# Antibody Fv substitutions against an Hsp20/alpha crystallin family protein

The target was an Hsp20/alpha crystallin family protein from Chloroflexota.

Target sequence: MIRSTRTHRPPTDVIELADKILVLVEIAGMQTEDLNISLHEKRLTISGRRKKPEHHQAAYHQLEIGFGDFKVELDLPWTIEKDDVTATYEAGLLAVELPRKTSRTIPIVDVSGDA

Starting Fv, with heavy (HC) and light (LC) chains each numbered sequentially: VH: EVQLVESGGGLVQPGGSLRLSCAASGFTISDYPIHWVRQAPGKGLEWVAAINVKGGRTYYADSVKGRFTISADTSKNTAYLQMNSLRAEDTAVYYCSREITLFIQDVWGQGTLVTVSS VL: DIQMTQSPSSLSASVGDRVTITCRASQDIYIFLAWYQQKPGKAPKLLIYSASTLESGVPSRFSGSRSGTDFTLTISSLQPEDFATYYCQQRLIEPHTFGQGTKVEIK

Predicted starting complex, target first:
């Protein structure tokens, strides 16, 4: 039996641009130190933990906010160098920039006059 | 203190060439993309080019592609805009600016005027 | 390329007026939108980034908002130092295009 039950997965857009992939994750209420981004071969993993506030003398009538662990896993179409990855978190949007290697690069032979 | 200082502007004839400099202080240009933005007299802002030194990537507006070349010399902490085959419509104040994140272009130089006229 | 349609191109207002300037992006740019103020003979100054976040040192009378691809800069009570030209810029896709600007003049 195949079951794809994952931890909470926030809304995520993946945009392929000319020289990069931009991954946008809507995840409100985070601090940057609560976010973890890892890259192994072509697998990008974005994870973190959104802590639930404690309310000692409360009765809950509706609970829809997704607290706890979250994870986004993506299989990238190309290998990305870890050192080239950048991430910025602003206004509940995590933006991860993944520079694209040139998909077809013909080696350029230097034929200048001094060559 | 974080600063950008443009230089190298002047009067040049159509078809001529000019090299602008963007000298950075208070930060290392290899850590942040540098953008060039121009403004023709009495007109709006136009994005021209950018360099990401760390990523080894350059970007150009269609209006300048093939004529302008952006580069950097990290030993001098300076970005350059080589402008060739200049046209009258290239007449503008040229600003350089630092991108601190994808969302933020925070520091601007005071600009250098390029006038392309017969 | 993403086009930024800014309106109005100019407006006249009095000190104390509420001023609203809009930009519309030709496609979704999420929150990759900045607002700049420029005074004659000066470089642009960043006011707002990420559509609605005030840059440090910018007075709270400035605010930014987003509805889909429509972005608004609001000055709640115009001050004498606010007479300037305002530009929006999208930052999602190179070229990072600007709106054509809105000149705010004394009535």
């Amino acid at each position: 039996m195949i079951r794809s039950t994952r931890t909470h997965r926030p809304p995520t857009d993946v945009i392929e641009l000319a020289d990069k992939i931009l991954v946008l994750v809507e995840i409100a209420g985070m601090q940057t130190e609560d976010l973890n981004i890892s890259l192994h071969e072509k697998r990008l993993t974005i994870s973190g933990r959104r802590k639930k506030p404690e309310h000692h003398q409360a009765a809950y009538h509706q609970l829809e906010i997704g607290f706890g662990d979250f994870k986004v896993e993506l299989d990238l179409p190309w290998t990305i160098e870890k050192d080239d990855v950048t991430a910025t978190y602003e206004a509940g949007l995590l933006a991860v920039e993944l520079p694209r290697k040139t998909s077809r690069t013909i080696p350029i032979v230097d034929v200048s006059g001094d060559a | 203190e974080v600063q950008l200082v443009e230089s190298g502007g002047g009067l040049v004839q159509p078809g001529g060439s000019l090299r602008l400099s963007c000298a950075a202080s208070g930060f290392t240009i290899s850590d942040y993309p540098i953008h060039w933005v121009r403004q023709a007299p009495g007109k709006g802002l136009e994005w021209v080019a950018a360099i990401n030194v760390k990523g080894g990537r350059t970007y150009y507006a269609d209006s300048v592609k093939g004529r302008f070349t952006i580069s950097a010399d990290t030993s001098k902490n300076t970005a350059y805009l080589q402008m060739n085959s200049l046209r009258a419509e290239d007449t503008a104040v040229y600003y350089c600016s630092r991108e601190i994140t994808l969302f933020i272009q925070d520091v601007w130089g005071q600009g250098t005027l390029v006038t392309v006229s017969s | 390329d993403i086009q930024m349609t800014q309106s109005p191109s100019s407006l006249s207002a009095s000190v104390g007026d509420r001023v609203t300037i809009t930009c519309r992006a030709s496609q979704d740019i999420y929150i990759f939108l900045a607002w700049y103020q420029q005074k004659p003979g000066k470089a642009p100054k960043l006011l707002i980034y990420s559509a609605s976040t005030l840059e440090s040192g910018v007075p709270s009378r400035f605010s930014g908002s987003r509805s889909g691809t429509d972005f608004t800069l609001t000055i709640s009570s115009l001050q004498p130092e606010d007479f300037a030209t305002y530009y929006c810029q999208q930052r999602l896709i190179e070229p990072h295009t600007f709106g054509q600007g809105t000149k705010v003049e004394i009535k």

All structures and effects on binding were computed, not measured, and reflect how a structure prediction model judged each interface.

## CDR-H3 and CDR-H2

Variant 1 combined HC T101N, HC L102I and LC E55Q, and predicted affinity increased. In CDR-H3, HC N101 lay against target T88, as the threonine had. HC I102 kept the leucine's contact with target E97 and also reached target L22, while LC F32 picked up target L93. LC position 55 made no stable contact in either form. Broader hydrophobic packing may explain the gain, though no substitution was isolated. This variant became the template.

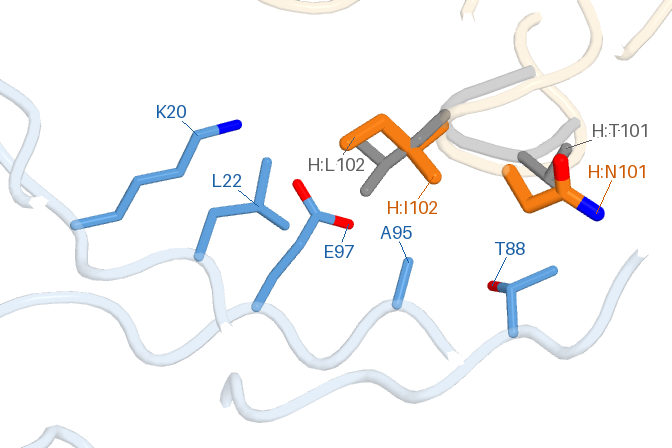
HC L102I and HC T101N near target L22, T88 and E97, with old side chains in gray, new ones in orange and target residues in blue. These views use one predicted model apiece and draw its polar contacts as dashes; the text goes by what most predictions agree on, which may be fewer bonds.

In variant 2, HC G55N, HC R57L and HC F103N decreased predicted affinity. In CDR-H2, HC R57 had formed a salt bridge with target D84 and a hydrogen bond to the backbone of target R100. Leucine could make neither and rested on target T102, while HC N55 packed against target D84. HC N103 hydrogen-bonded to target T88 but lost the phenylalanine's contact with target A95, and the pose shifted. The new contacts apparently did not repay those lost.

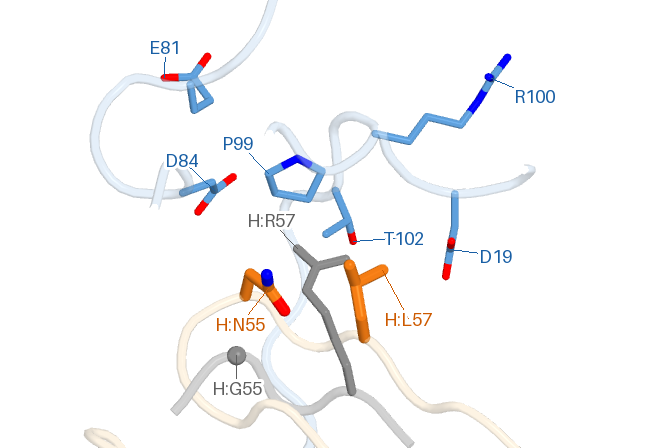
HC R57L and HC G55N beside target D19, D84, R100 and T102.

Variant 3 carried HC R57H, LC Y49F and LC S50N, and predicted affinity fell sharply. HC H57 kept the backbone hydrogen bond to target R100, but exchanged the salt bridge with target D84 for packing on target D19. LC F49 only grazed target E90, like the tyrosine before it, whereas LC N50 gained a hydrogen bond to that glutamate. These contacts did not readily account for so large a decrease.

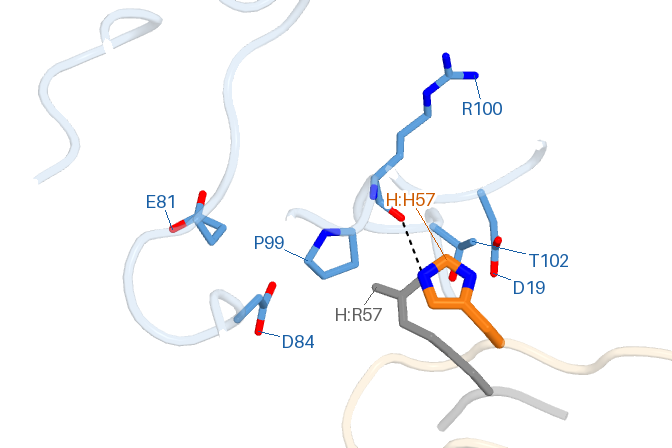
HC R57H with target D19, D84, P99 and R100.

## HC position 59 and the light-chain surface

HC Y59T, LC Y30L and LC Y49N, together in variant 4, produced a large decrease in predicted affinity. HC Y59 had packed on target D19 and hydrogen-bonded to it, but threonine made no lasting contact. In CDR-L1, LC Y30 had hydrogen-bonded to target D13 and covered target I15 and L24, whereas leucine merely brushed the last of these. LC N49 stayed marginal, and HC R57 lost its backbone bond. Removing two tyrosines that paired ring packing with bonds to aspartates was the likely cost.

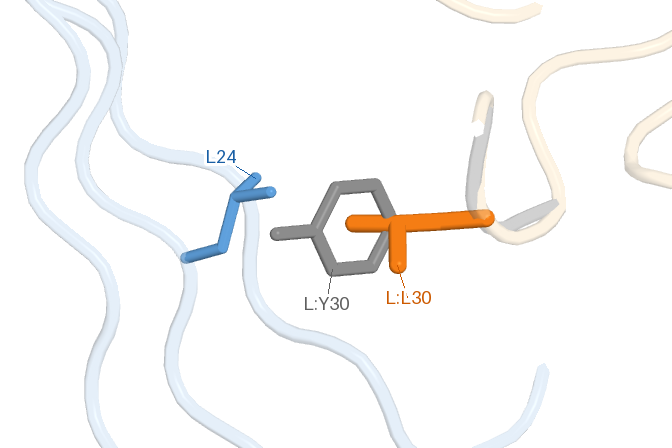
LC Y30L beside target L24, with the earlier binder laid onto the new pose.

Variant 5 introduced HC Y59K, LC Y49E and LC E94R, which lowered predicted affinity. Despite its complementary charge, HC K59 did not take over the tyrosine's hold on target D19. Framework residue LC E49 sat against target E90, a probable source of repulsion. In CDR-L3, LC position 94 went from grazing target K20 to grazing target D19. The pose moved, and HC R57 again lost its bond to target R100.

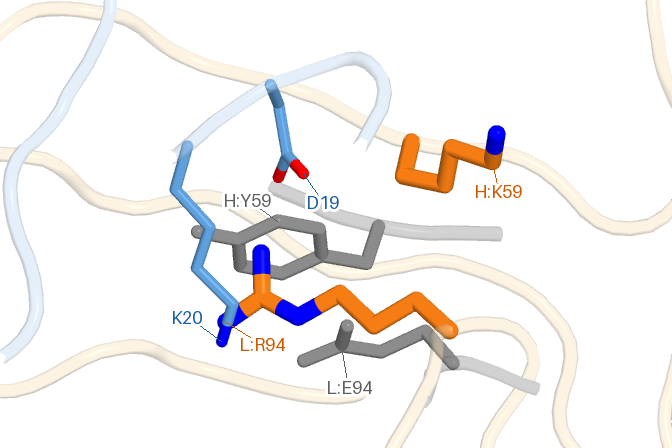
HC Y59K and LC E94R near target D19 and K20.

With HC F103L, HC I104F and LC Y30F, variant 6 showed a steep drop in predicted affinity. The model could not place it with confidence, so its contacts could not be read. In the template, HC F103 had spanned target T88, E90 and A95, HC I104 had been peripheral, and LC Y30 had bonded to target D13. Losing the HC ring or the LC hydroxyl could have mattered, as could the added bulk at HC position 104.

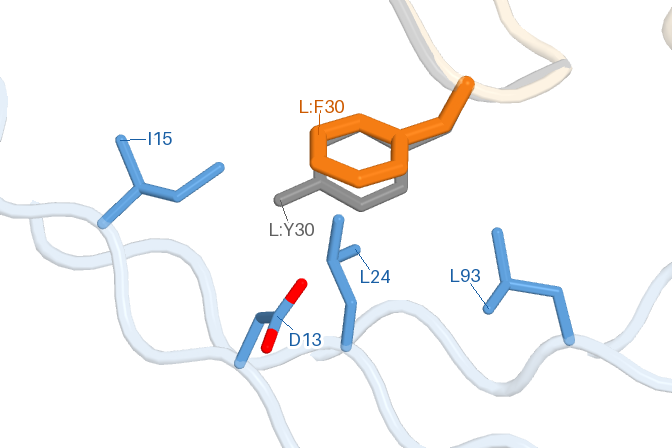
LC Y30F, laid onto the earlier design's pose, near target D13, I15 and L24.

Variant 7 contained LC Y30I, LC F32P and LC Y49H, and predicted affinity decreased. LC I30 packed on target L24 and L93 but offered no hydrogen bond to target D13. LC F32 had covered target L24, L93 and A95, while proline scarcely reached target L93 and may also have constrained the loop. LC H49 remained at the fringe of target E90. New packing by LC I31 on target A91 and LC L92 on target L22 seemed insufficient to compensate.

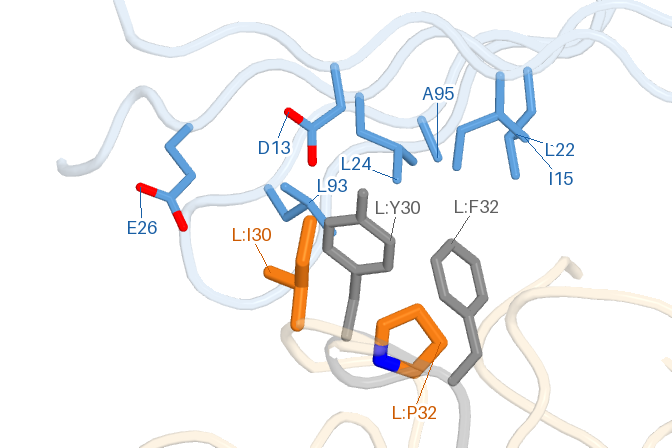
LC Y30I and LC F32P facing target D13, L24, L93 and A95.

## CDR-H3 and the neighbouring light-chain loops

Variant 8 brought together HC T28S, HC I102F and LC F32V, with essentially no change in predicted affinity. HC F102 retained target L22 and E97 and extended to target A95. LC V32 gave up most of the phenylalanine's packing, and HC position 28 stayed off the interface. Either the new ring offset the lost one or neither mattered much. The template was retained.

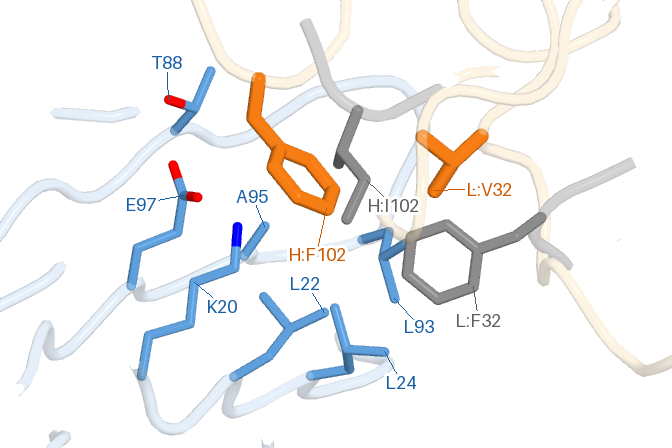
HC I102F and LC F32V around target L22, L24, L93, A95 and E97.

For variant 9, with HC Y59N, HC I102T and LC L92V, predicted affinity decreased markedly. HC N59 lost hold of target D19. HC T102 gained a hydrogen bond to target E97 but left target L22, and LC V92 made only glancing contacts, as the leucine had. The pose shifted, and HC R57 lost its backbone bond. A small polar residue probably suited the partly hydrophobic site at HC position 102 poorly, although the missing tyrosine could also explain the result.

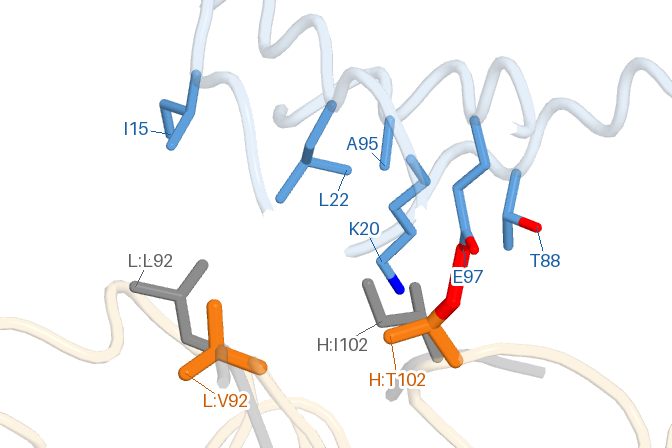
HC I102T and LC L92V near target K20, L22 and E97.

The conservative substitutions LC I31L, LC T53S and LC I93V in variant 10 reduced predicted affinity. LC L31 still packed on target L93, and LC V93 on target L17. In CDR-L2, LC position 53 drifted from the edge of target E90 to that of target A91, and LC F32 gained target L22. The contacts offered no clear explanation.

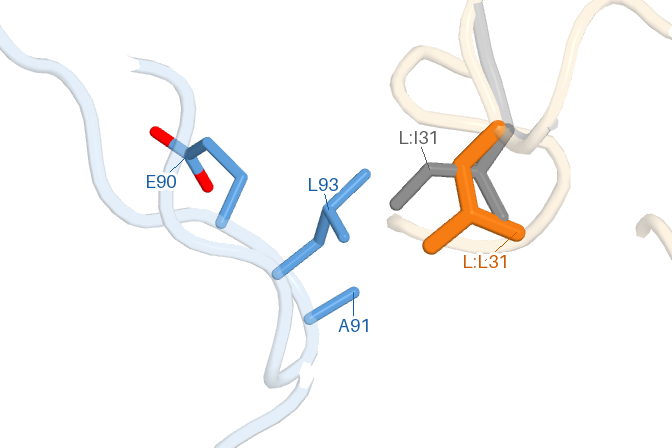
LC I31L near target E90, A91 and L93, with the earlier binder laid onto the new pose.

## CDR-H2 and the target loops

Variant 11 combined HC G55V, HC R57H and LC F32V, and predicted affinity rose. Where glycine had hardly met target D84, HC V55 packed on target D84 and P99 and formed a backbone-to-backbone hydrogen bond with target T102. HC H57 gave up the salt bridge, kept the bond to target R100, packed on target D19 and P99, and hydrogen-bonded to target D19. LC V32 again made little contact.

HC R57H had also appeared in a large decrease, and LC F32V in a neutral result. The valine at HC position 55, perhaps acting with the histidine, was therefore a plausible but unproven source of the gain. This variant became the new template.

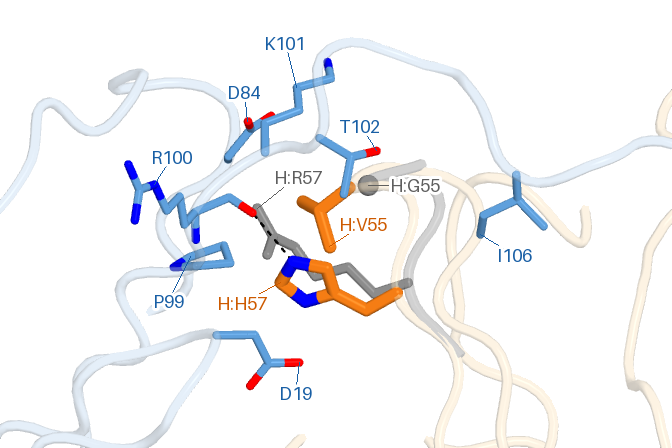
HC R57H and HC G55V among target D19, D84, P99, R100 and T102, with the earlier binder laid onto the new pose.

In variant 12, HC V55E, HC Y59R and LC T53Y decreased predicted affinity substantially. HC E55 still packed on target D84 and P99, but put a negative charge beside the aspartate and lost the backbone bond to target T102. HC R59 formed a salt bridge with target D19, while HC H57 lost its hydrogen bond there. LC Y53 reached target A91. Repulsion and a disrupted CDR-H2 network probably outweighed the additions.

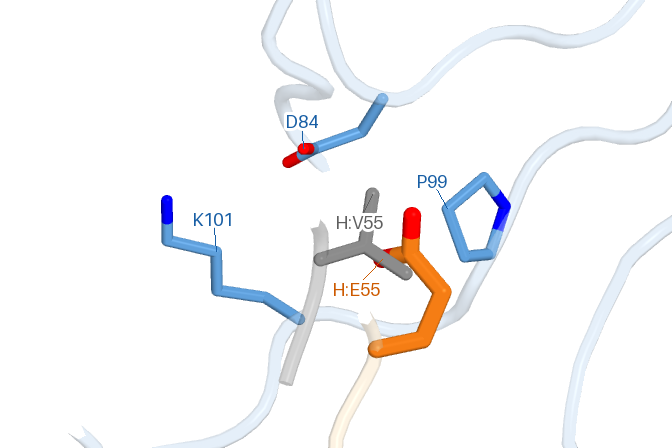
HC V55E beside target D84, P99 and K101.

## CDR-H3 and the target strands

Variant 13, carrying HC I29V, HC I102F and LC S52A, left predicted affinity about level. HC F102 again added target A95 to the isoleucine's contacts with target L22 and E97, while LC S50 slipped off target E90. The other substituted positions had no stable target contact before or after. The site appeared to accept a ring without rewarding it.

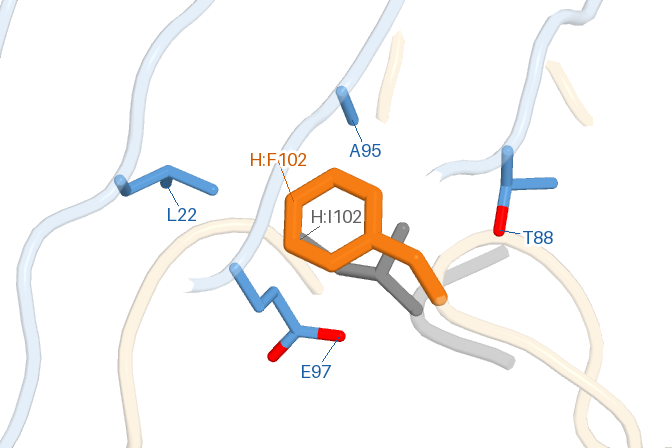
HC I102F against target L22, A95 and E97.

HC G56A, HC Y59F and HC F103Y in variant 14 gave a decrease in predicted affinity. HC A56 gained packing on target I106. HC F59 still lay on target D19, but neither it nor HC H57 hydrogen-bonded to that residue. HC Y103 kept target T88 and E90, trading packing on target L93 and A95 for a bond to the backbone of target L93. This suggested that a hydroxyl was useful at HC position 59 and unhelpful at 103, though the effects were not separated.

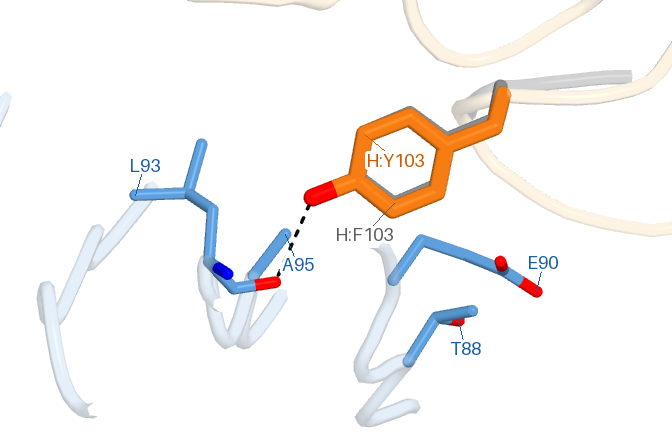
HC F103Y with target T88, E90, L93 and A95.

Variant 15 contained HC T28S, HC I102F and HC I104K, and predicted affinity was little changed. HC F102 once more added target A95, and LC S50 lost target E90. HC positions 28 and 104 made no persistent contact in either form, which may explain why the new charge was tolerated. The template stayed in place.

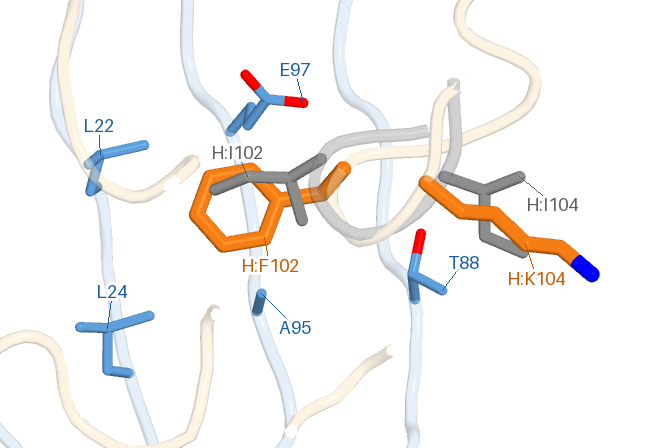
HC I102F and HC I104K with target L22, T88, A95 and E97.

## The assembled interface

Variant 11 was the best design overall, with a confidently modelled interface and a large increase in predicted affinity over the start. It carried HC G55V, R57H, T101N and L102I, together with LC F32V and E55Q.

Its sequence: VH: EVQLVESGGGLVQPGGSLRLSCAASGFTISDYPIHWVRQAPGKGLEWVAAINVKVGHTYYADSVKGRFTISADTSKNTAYLQMNSLRAEDTAVYYCSREINIFIQDVWGQGTLVTVSS VL: DIQMTQSPSSLSASVGDRVTITCRASQDIYIVLAWYQQKPGKAPKLLIYSASTLQSGVPSRFSGSRSGTDFTLTISSLQPEDFATYYCQQRLIEPHTFGQGTKVEIK

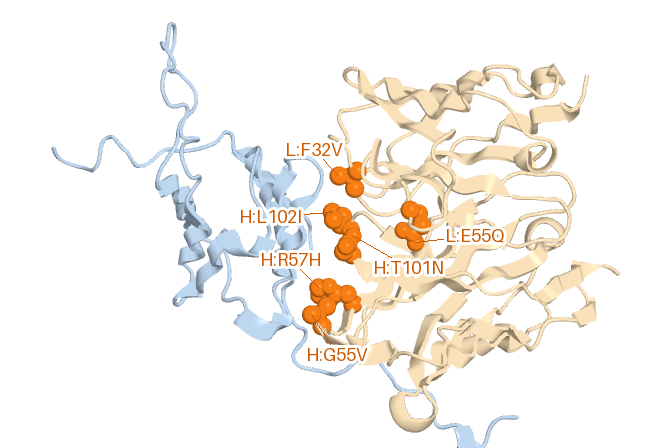
The whole final complex, with the target in pale blue, the binder in pale orange and side chains that differ from the start as orange spheres.

The predictions favored a CDR-H2 that combined packing with hydrogen bonds: HC V55 on target D84 and P99, HC H57 alongside it bonding to target D19 and the R100 backbone, and HC Y59 on target D19. Against the target strands, they favored a sizeable hydrophobic residue at HC position 102, either isoleucine or phenylalanine, and HC F103 across target T88, E90, L93 and A95. On the light chain, they favored Y30 bonding to target D13 and packing on target L24, while LC position 32 tolerated valine.

Every variant that replaced HC Y59, HC F103, LC Y30 or the more peripheral LC Y49 had lower predicted affinity, although each included other substitutions. The predictions also argued against acidic side chains beside target D84 or E90, and against trading hydrophobic packing in CDR-H3 for an isolated hydrogen bond.